# Designing a nanobody against haloacid dehalogenase

The target is a haloacid dehalogenase, with this sequence: MEYDVLMADGEAAANAGKPITDVIFDFGNVLIYWDPVAVMTPRYSDELVEQFLDNDISGFYDVNDELDYGMSNDDGVALMRERYGDQWADMMRYYLDNFVDSLTGVVPGARVLINDLKAAGVHVWGLSNWQKDLFPIALDNFDILRSLNDRVVSGYVSLRKPNKDIYEFALQQFGIDASGAVFVDDKAMNIVGANNAGIRGVRFKDSRALRALLIDAGVKIPAVRRA

The starting binder is a 124-residue nanobody: QVQLQESGGGLVQAGGSLKLSCTASGLTSRIRGMGWFRQIARKKREFVASITSLTGRTNYLDSVKGRFIISRDDAKNTLYLQMNSLKPEDTAVYYCAAIHNSFSLRDADDYDYWGQGTQVTVSS

Here is the predicted structure of the unmutated complex.
Amino acid sequence: MEYDVLMADGEAAANAGKPITDVIFDFGNVLIYWDPVAVMTPRYSDELVEQFLDNDISGFYDVNDELDYGMSNDDGVALMRERYGDQWADMMRYYLDNFVDSLTGVVPGARVLINDLKAAGVHVWGLSNWQKDLFPIALDNFDILRSLNDRVVSGYVSLRKPNKDIYEFALQQFGIDASGAVFVDDKAMNIVGANNAGIRGVRFKDSRALRALLIDAGVKIPAVRRA
Amino acid sequence: QVQLQESGGGLVQAGGSLKLSCTASGLTSRIRGMGWFRQIARKKREFVASITSLTGRTNYLDSVKGRFIISRDDAKNTLYLQMNSLKPEDTAVYYCAAIHNSFSLRDADDYDYWGQGTQVTVSS
């Protein structure tokens, strides 16, 4: 799936060319950076960190997926211990206990873009696959997430991207129509999921590219100044 | 902005060698691996080789083990694929790719950044 394209396939095709009144953002690597390596390397060798974050060895992403679906941190560690052994489960416990250190900063230009959208009367929302036990940490530490009109988080509702149901849930919770909404996510499968729910989507590359695309689509925000 | 540019492709006789290069710009510290993939016509991109950012651990497609060598030069931000003992079935467009936040490097769908590709043609 190409970057810098407003995707209007499937159920979203009927909404091509319509005005944009609402932008729904993913969080990880769209608004804030998530880097699990940054948590692990202060304590563990590079070799163990590579193994821990290799799903074929440790199952980290399989367990993380269960957390995203609503499993508690304690149950996730227990699951990892049962399926993958004590070593990986102890490392998972350490990761979860120190999760805040994985959140390494705000994506460049994201804060200014959100502020400009709000000033232009465009509503801004969040839709993220995130673990319920960990999301308060992100919300407490990053004012950009608090500045959104509202948020839907997979772990609180036991629904997740790219399944159609979480997008429909988000539209209902936000009280908005798919026809004026655009979903922004760095994962192509999540853009396909949004289109299946009637929401146009953009595969996120960086905030500057997103700004230019929104301007070209008729959103009245300032252009990025060029040198 | 991450950009990847491949070079070094071309026509070579079976049994010959080529060295592919991939110059990377805009890479962040969050890049966890780089890899080479290849594609014939409209088929899915096939994993060829990968290398991790932390330790330089390598993995290879079984059919290229012992013939292909992935390496990188961090000072030049360049990834290489030395291809030896080439066979007609190695004919493909070769892509350089980069991934962040994962060391699960075999699945093309997990990679975040891609080059434009370089053609390798091996004549019998």

The site combines an acidic helical stretch of the target (Asp46, Glu47, Glu50) with nonpolar and aromatic side chains (Val37, Leu53, Tyr61) and loops carrying Tyr33, Asp35, Asp186 and Lys187. The nanobody reaches it with all three binding loops, CDR1 to CDR3. Numbering is sequential along each chain and follows no antibody scheme.

All structures and binding changes here are computed by a model, not measured. Each candidate is built on the best design so far and compared with it.

## Arg30Asn/Leu54Gln/Ser102Arg

In the binder, Arg30 (CDR1) rests on target Tyr33, Leu54 (CDR2) on target Asp46, Val49 and Glu50, and Ser102 (CDR3) on target Tyr61. For this variant, the interface is predicted to bind far worse. No reliable pose emerges, and the three edits cannot be judged separately.

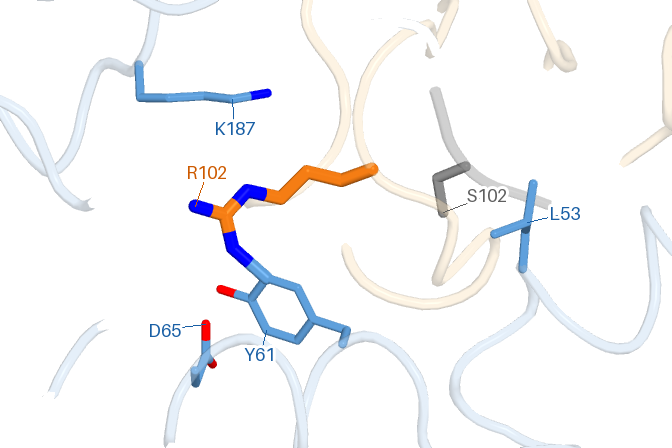
Ser102Arg near target Leu53, Tyr61, Asp65 and Lys187, with the old side chain gray, the new one orange and target residues blue. Only one of the repeated predictions is pictured each time, with dashes for its possible hydrogen bonds; the text follows the consensus of the predictions, so the two can differ.

## Leu54Phe/Phe103Met/Asp112Glu

Binder Leu54 lies on the acidic helix. In CDR3, Phe103 contacts target Val37, Glu50, Leu53 and Asp54, while Asp112 forms a salt bridge with target Lys187. The variant is expected to bind much less strongly. Its placement is uncertain, so contacts cannot explain the loss.

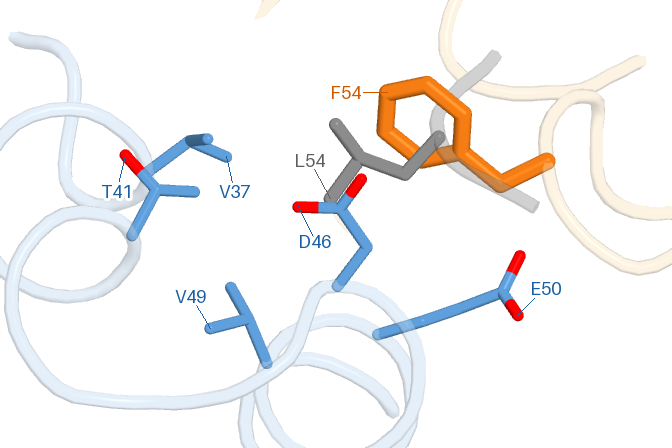
Leu54Phe beside target Val37, Thr41, Asp46, Val49 and Glu50.

## His100Leu

His100, in CDR3, only grazes target Asn29 and Asp186. Upon His100Leu, the complex is predicted to form far less readily, with no dependable pose. Such light contacts do not explain this; perhaps histidine supports the loop's shape in the starting design.

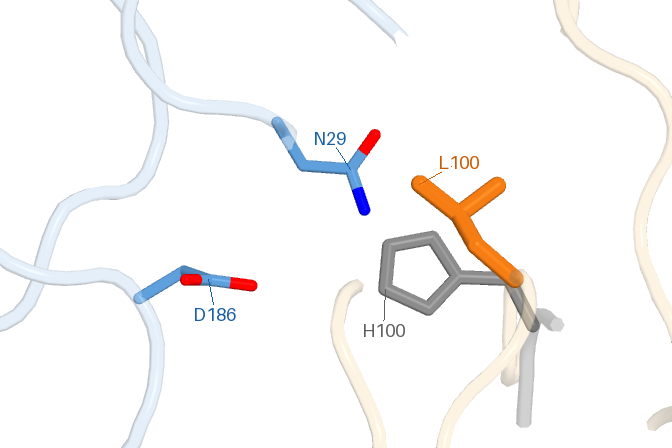
His100Leu near target Asn29 and Asp186.

## Arg30Gly

Binder Arg30 lies against the ring of target Tyr33. For this binder, Arg30Gly greatly hinders predicted binding. Glycine merely brushes target Asp35, and the backbone hydrogen bond from binder Phe103 to target Leu53 disappears. Removing the side chain probably costs useful packing and may loosen CDR1.

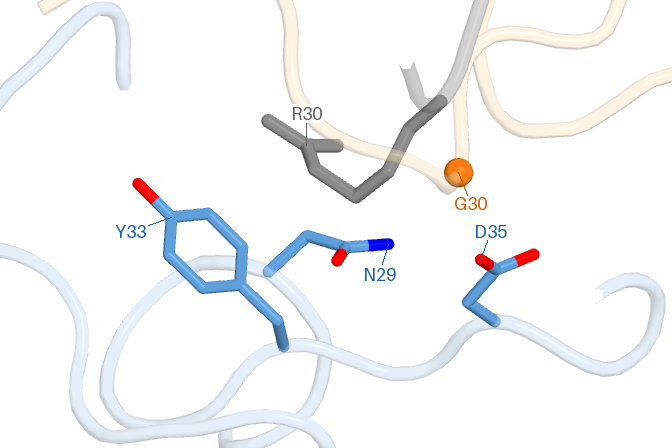
Arg30Gly with target Asn29, Tyr33 and Asp35.

## Leu54Gln

Binder Leu54 sits against target Asp46, Val49 and Glu50. If Leu54Gln were made alone, binding would be expected to be severely compromised. The model finds no convincing pose. Even acidic residues have nonpolar carbon stems, and leucine probably suits these and the valine better than a polar amide does. This edit could be enough to explain the first candidate's result.

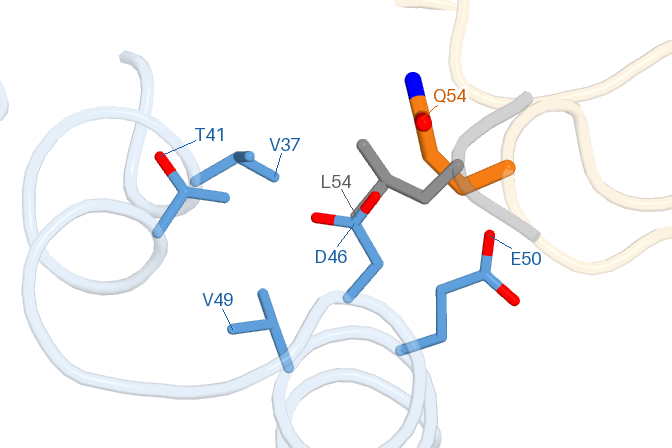
Leu54Gln beside target Val37, Thr41, Asp46, Val49 and Glu50.

## Leu54Phe/Thr55Ile/Ser102Pro

Binder Leu54 and Thr55 share the acidic helix, where the threonine hydroxyl hydrogen-bonds to target Glu50; Ser102 touches target Tyr61. Set against the best design so far, this variant shows inferior predicted binding.

The pose shifts. Phe54 and Ile55 stay on the helix, Pro102 makes only glancing contacts, and binder Arg32 switches its salt bridge from target Asp35 to Asp46. Losing the hydroxyl bond may contribute, but no edit is isolated.

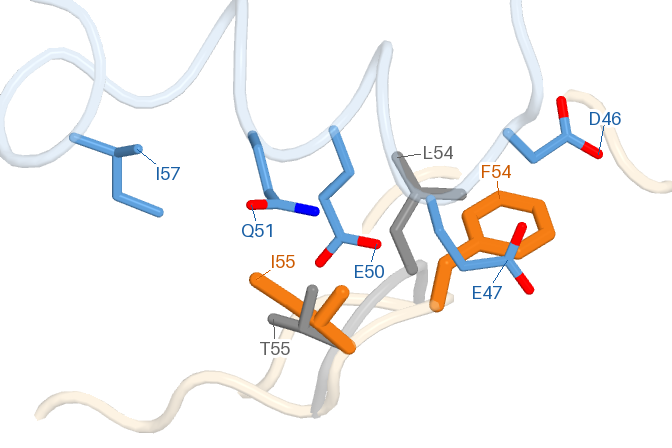
Leu54Phe and Thr55Ile near target Asp46, Glu47, Glu50 and Gln51, with the old binder laid onto the new pose.

## Ser102Leu

Binder Ser102 contacts target Tyr61. For the Ser102Leu variant, the modelled interface binds worse. Leucine reaches target Leu53 and its backbone bonds to Tyr61, but neighboring binder Asn101 loses its own backbone bond to Tyr61 and its contact with target Pro36. The disturbance may outweigh the added packing.

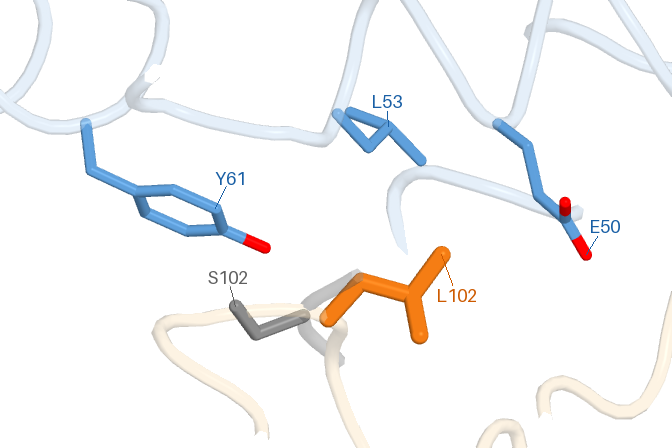
Ser102Leu with target Glu50, Leu53 and Tyr61.

## Phe103Arg

Binder Phe103 covers target Val37, Glu50, Leu53 and Asp54, and shares a backbone hydrogen bond with Leu53. The Phe103Arg variant is predicted to bind more strongly, and it replaces the starting design as the best so far.

Arginine occupies a different patch, lying against target Asn55 and Tyr61, bonding to the Tyr61 backbone and forming salt bridges with Asp62 and Asp65. Pairing its positive charge with these acids probably more than repays the lost aromatic packing.

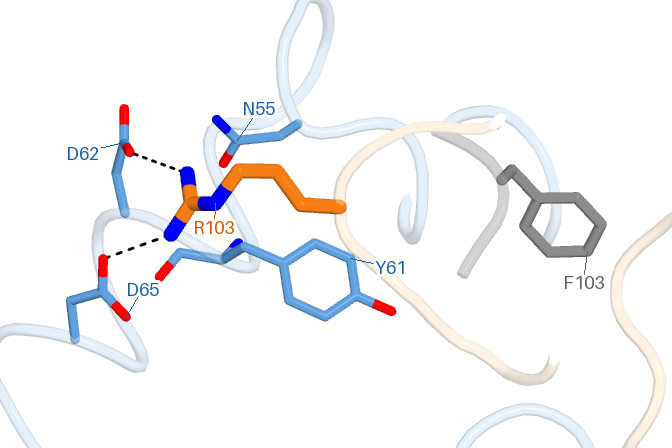
Phe103Arg with target Asn55, Tyr61, Asp62 and Asp65, the old binder overlaid on the new pose.

## Arg30Gln

Binder Arg30 now touches target Tyr33 and Asp35. Upon Arg30Gln, the complex is predicted to form about as readily, and the edit is not kept. Glutamine preserves both contacts and hydrogen-bonds to target Thr104, while binder Asp112 loses its salt bridge. Packing by a long side chain may matter more than charge at position 30.

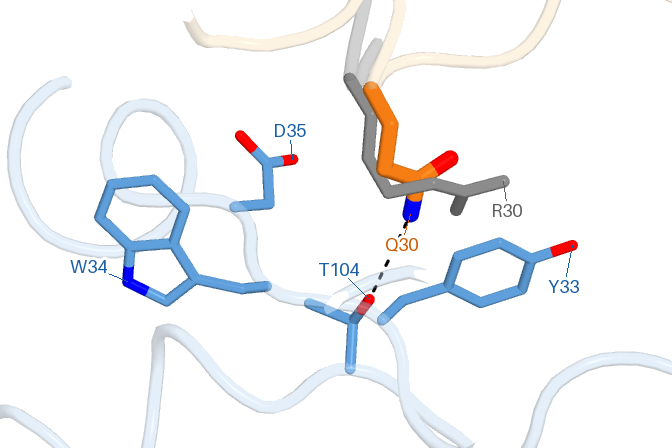
Arg30Gln near target Tyr33, Trp34, Asp35 and Thr104.

## Leu54Trp

Binder Leu54 nestles among target Val37, Asp46, Val49 and Glu50. For this binder, Leu54Trp sharply hinders computed binding. Tryptophan retains Val37 and Glu50 but loses Asp46 and Val49. Its broad, rigid ring probably fits poorly, suggesting that shape matters here alongside hydrophobicity.

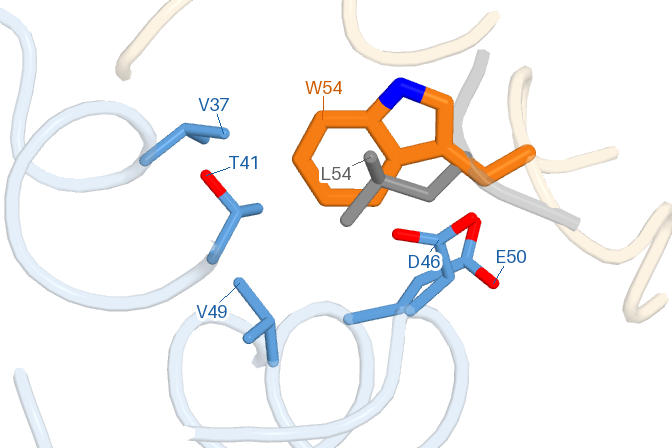
Leu54Trp beside target Val37, Thr41, Asp46, Val49 and Glu50.

## Thr55Arg

Binder Thr55 touches target Asp46 and Glu47 and hydrogen-bonds to Glu50. If Thr55Arg were made, predicted binding would be badly compromised. No trustworthy pose is found. Although its charge complements the helix, arginine may be too long to replace threonine's close-range hydrogen bond.

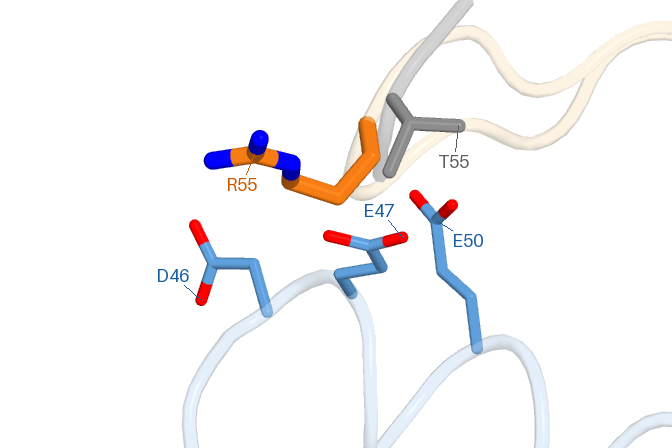
Thr55Arg near target Asp46, Glu47 and Glu50.

## Arg103Tyr

Binder Arg103 lies on target Asn55 and Tyr61 and pairs with Asp62 and Asp65. The Arg103Tyr variant is expected to bind far less strongly. Tyrosine makes no lasting contact with the target. Like phenylalanine, it cannot form salt bridges, which supports a role for positive charge here.

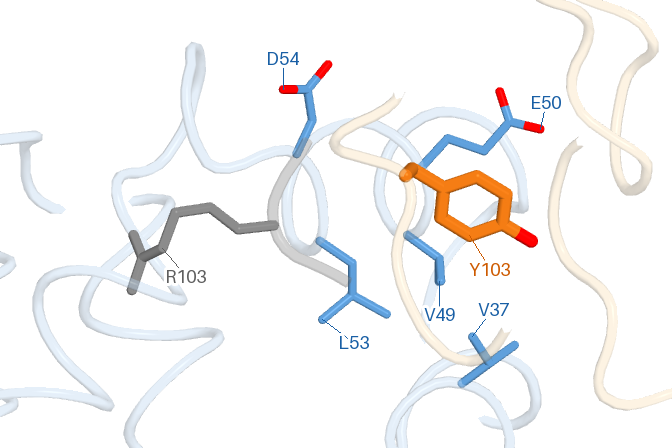
Arg103Tyr with target Val37, Glu50, Leu53 and Asp54, the old binder overlaid on the new pose.

## Thr55Ser/Arg103Lys/Tyr113Lys

Binder Thr55 contacts the acidic helix, Arg103 bridges target Asp62 and Asp65, and Tyr113 (CDR3) skims target Tyr3. Compared with the best design so far, the variant's modelled binding is inferior.

Ser55 touches only target Glu50, without the hydrogen bond, and Lys103 keeps the bridge to Asp62 but not Asp65. Lys113 gains hydrogen bonds to target Tyr3 and the Lys205 backbone. The losses may outweigh these gains, though no single edit can be blamed.

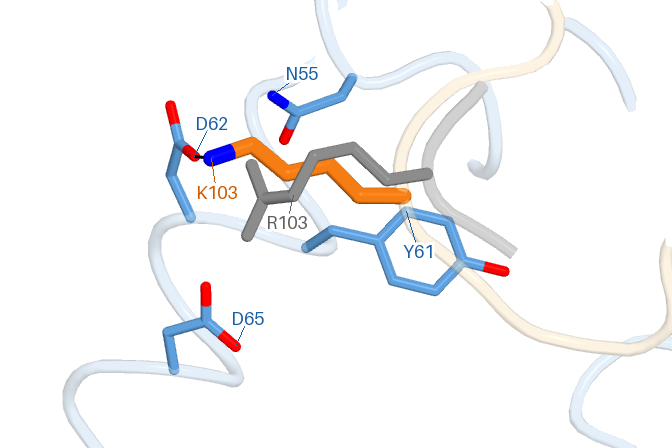
Arg103Lys with target Asn55, Tyr61, Asp62 and Asp65.

## Ser102Met

The backbone of binder Ser102 now hydrogen-bonds to target Tyr61. For the Ser102Met variant, the interface is predicted to bind better, and the edit is carried forward with Phe103Arg.

Methionine rests on target Asp54 and makes a backbone-to-backbone bond with Asn55. Binder Arg32 regains its salt bridge to target Asp35, and CDR2 its backbone bonds to Glu50, although Arg103 loses target Asp62. A flexible, unbranched chain may settle where leucine does not, but leucine was tested before Arg103 was present.

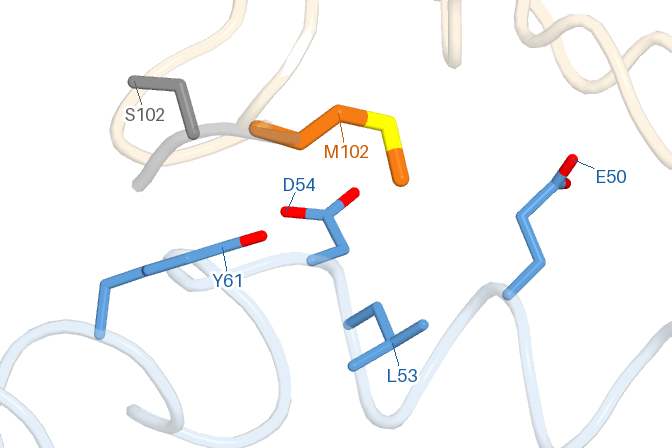
Ser102Met with target Glu50, Leu53, Asp54 and Tyr61, the old binder overlaid on the new pose.

## His100Leu/Ser104Asn/Asp112Asn

In CDR3, His100 now grazes target Lys187 and Ser104 brushes target Asp56. Asp112 pairs with Lys187 and bonds through its backbone to target Arg203. This variant is predicted to bind more strongly, and all three edits are kept.

The pose shifts. Leu100 lies against target Asn29 and Tyr33, Asn112 hydrogen-bonds to target Asp186, and Asn104 has no stable partner. Removing a negative charge near Asp186 may help, but the credit cannot be divided. His100Leu alone was strongly disfavored in the starting design, so its effect appears to depend on the surrounding sequence.

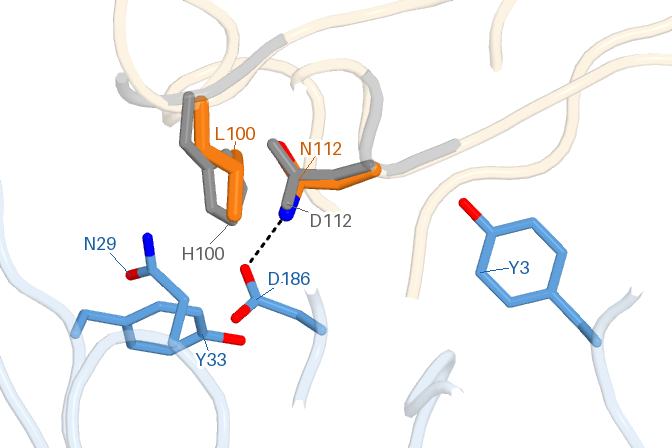
Asp112Asn and His100Leu with target Tyr3, Asn29, Tyr33 and Asp186, the old binder overlaid on the new pose.

## What this target wants from a binder

The best design overall carries His100Leu/Ser102Met/Phe103Arg/Ser104Asn/Asp112Asn. Its interface is modelled with confidence, and its predicted binding is far better than the starting design's.

Its sequence is: QVQLQESGGGLVQAGGSLKLSCTASGLTSRIRGMGWFRQIARKKREFVASITSLTGRTNYLDSVKGRFIISRDDAKNTLYLQMNSLKPEDTAVYYCAAILNMRNLRDADDYNYWGQGTQVTVSS

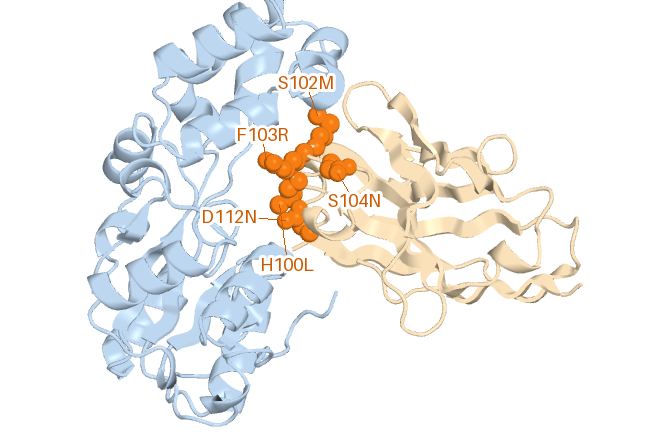
The final complex, with the target pale blue, the binder pale orange and side chains that differ from the start as orange spheres.

On the target's acidic helix, the predictions favor a close fit: a medium-sized aliphatic leucine at binder position 54, and threonine at 55 bonding to target Glu50. In CDR1 they favor a long polar side chain at 30, arginine or glutamine, against target Tyr33. Binder Arg32 and Arg57 also supply salt bridges, though neither was varied.

In CDR3, they favor arginine at 103, reaching target Tyr61 and Asp65, and flexible methionine at 102, which ends up against target Leu53. Leu100, Asn104 and Asn112 are supported only as a group, with Met102 and Arg103 already present.

The predictions argue against glycine at 30, glutamine or tryptophan at 54, arginine at 55, and phenylalanine or tyrosine at 103. On this acidic surface, added positive charge appears to help only where the side chain has the room and reach to meet a partner.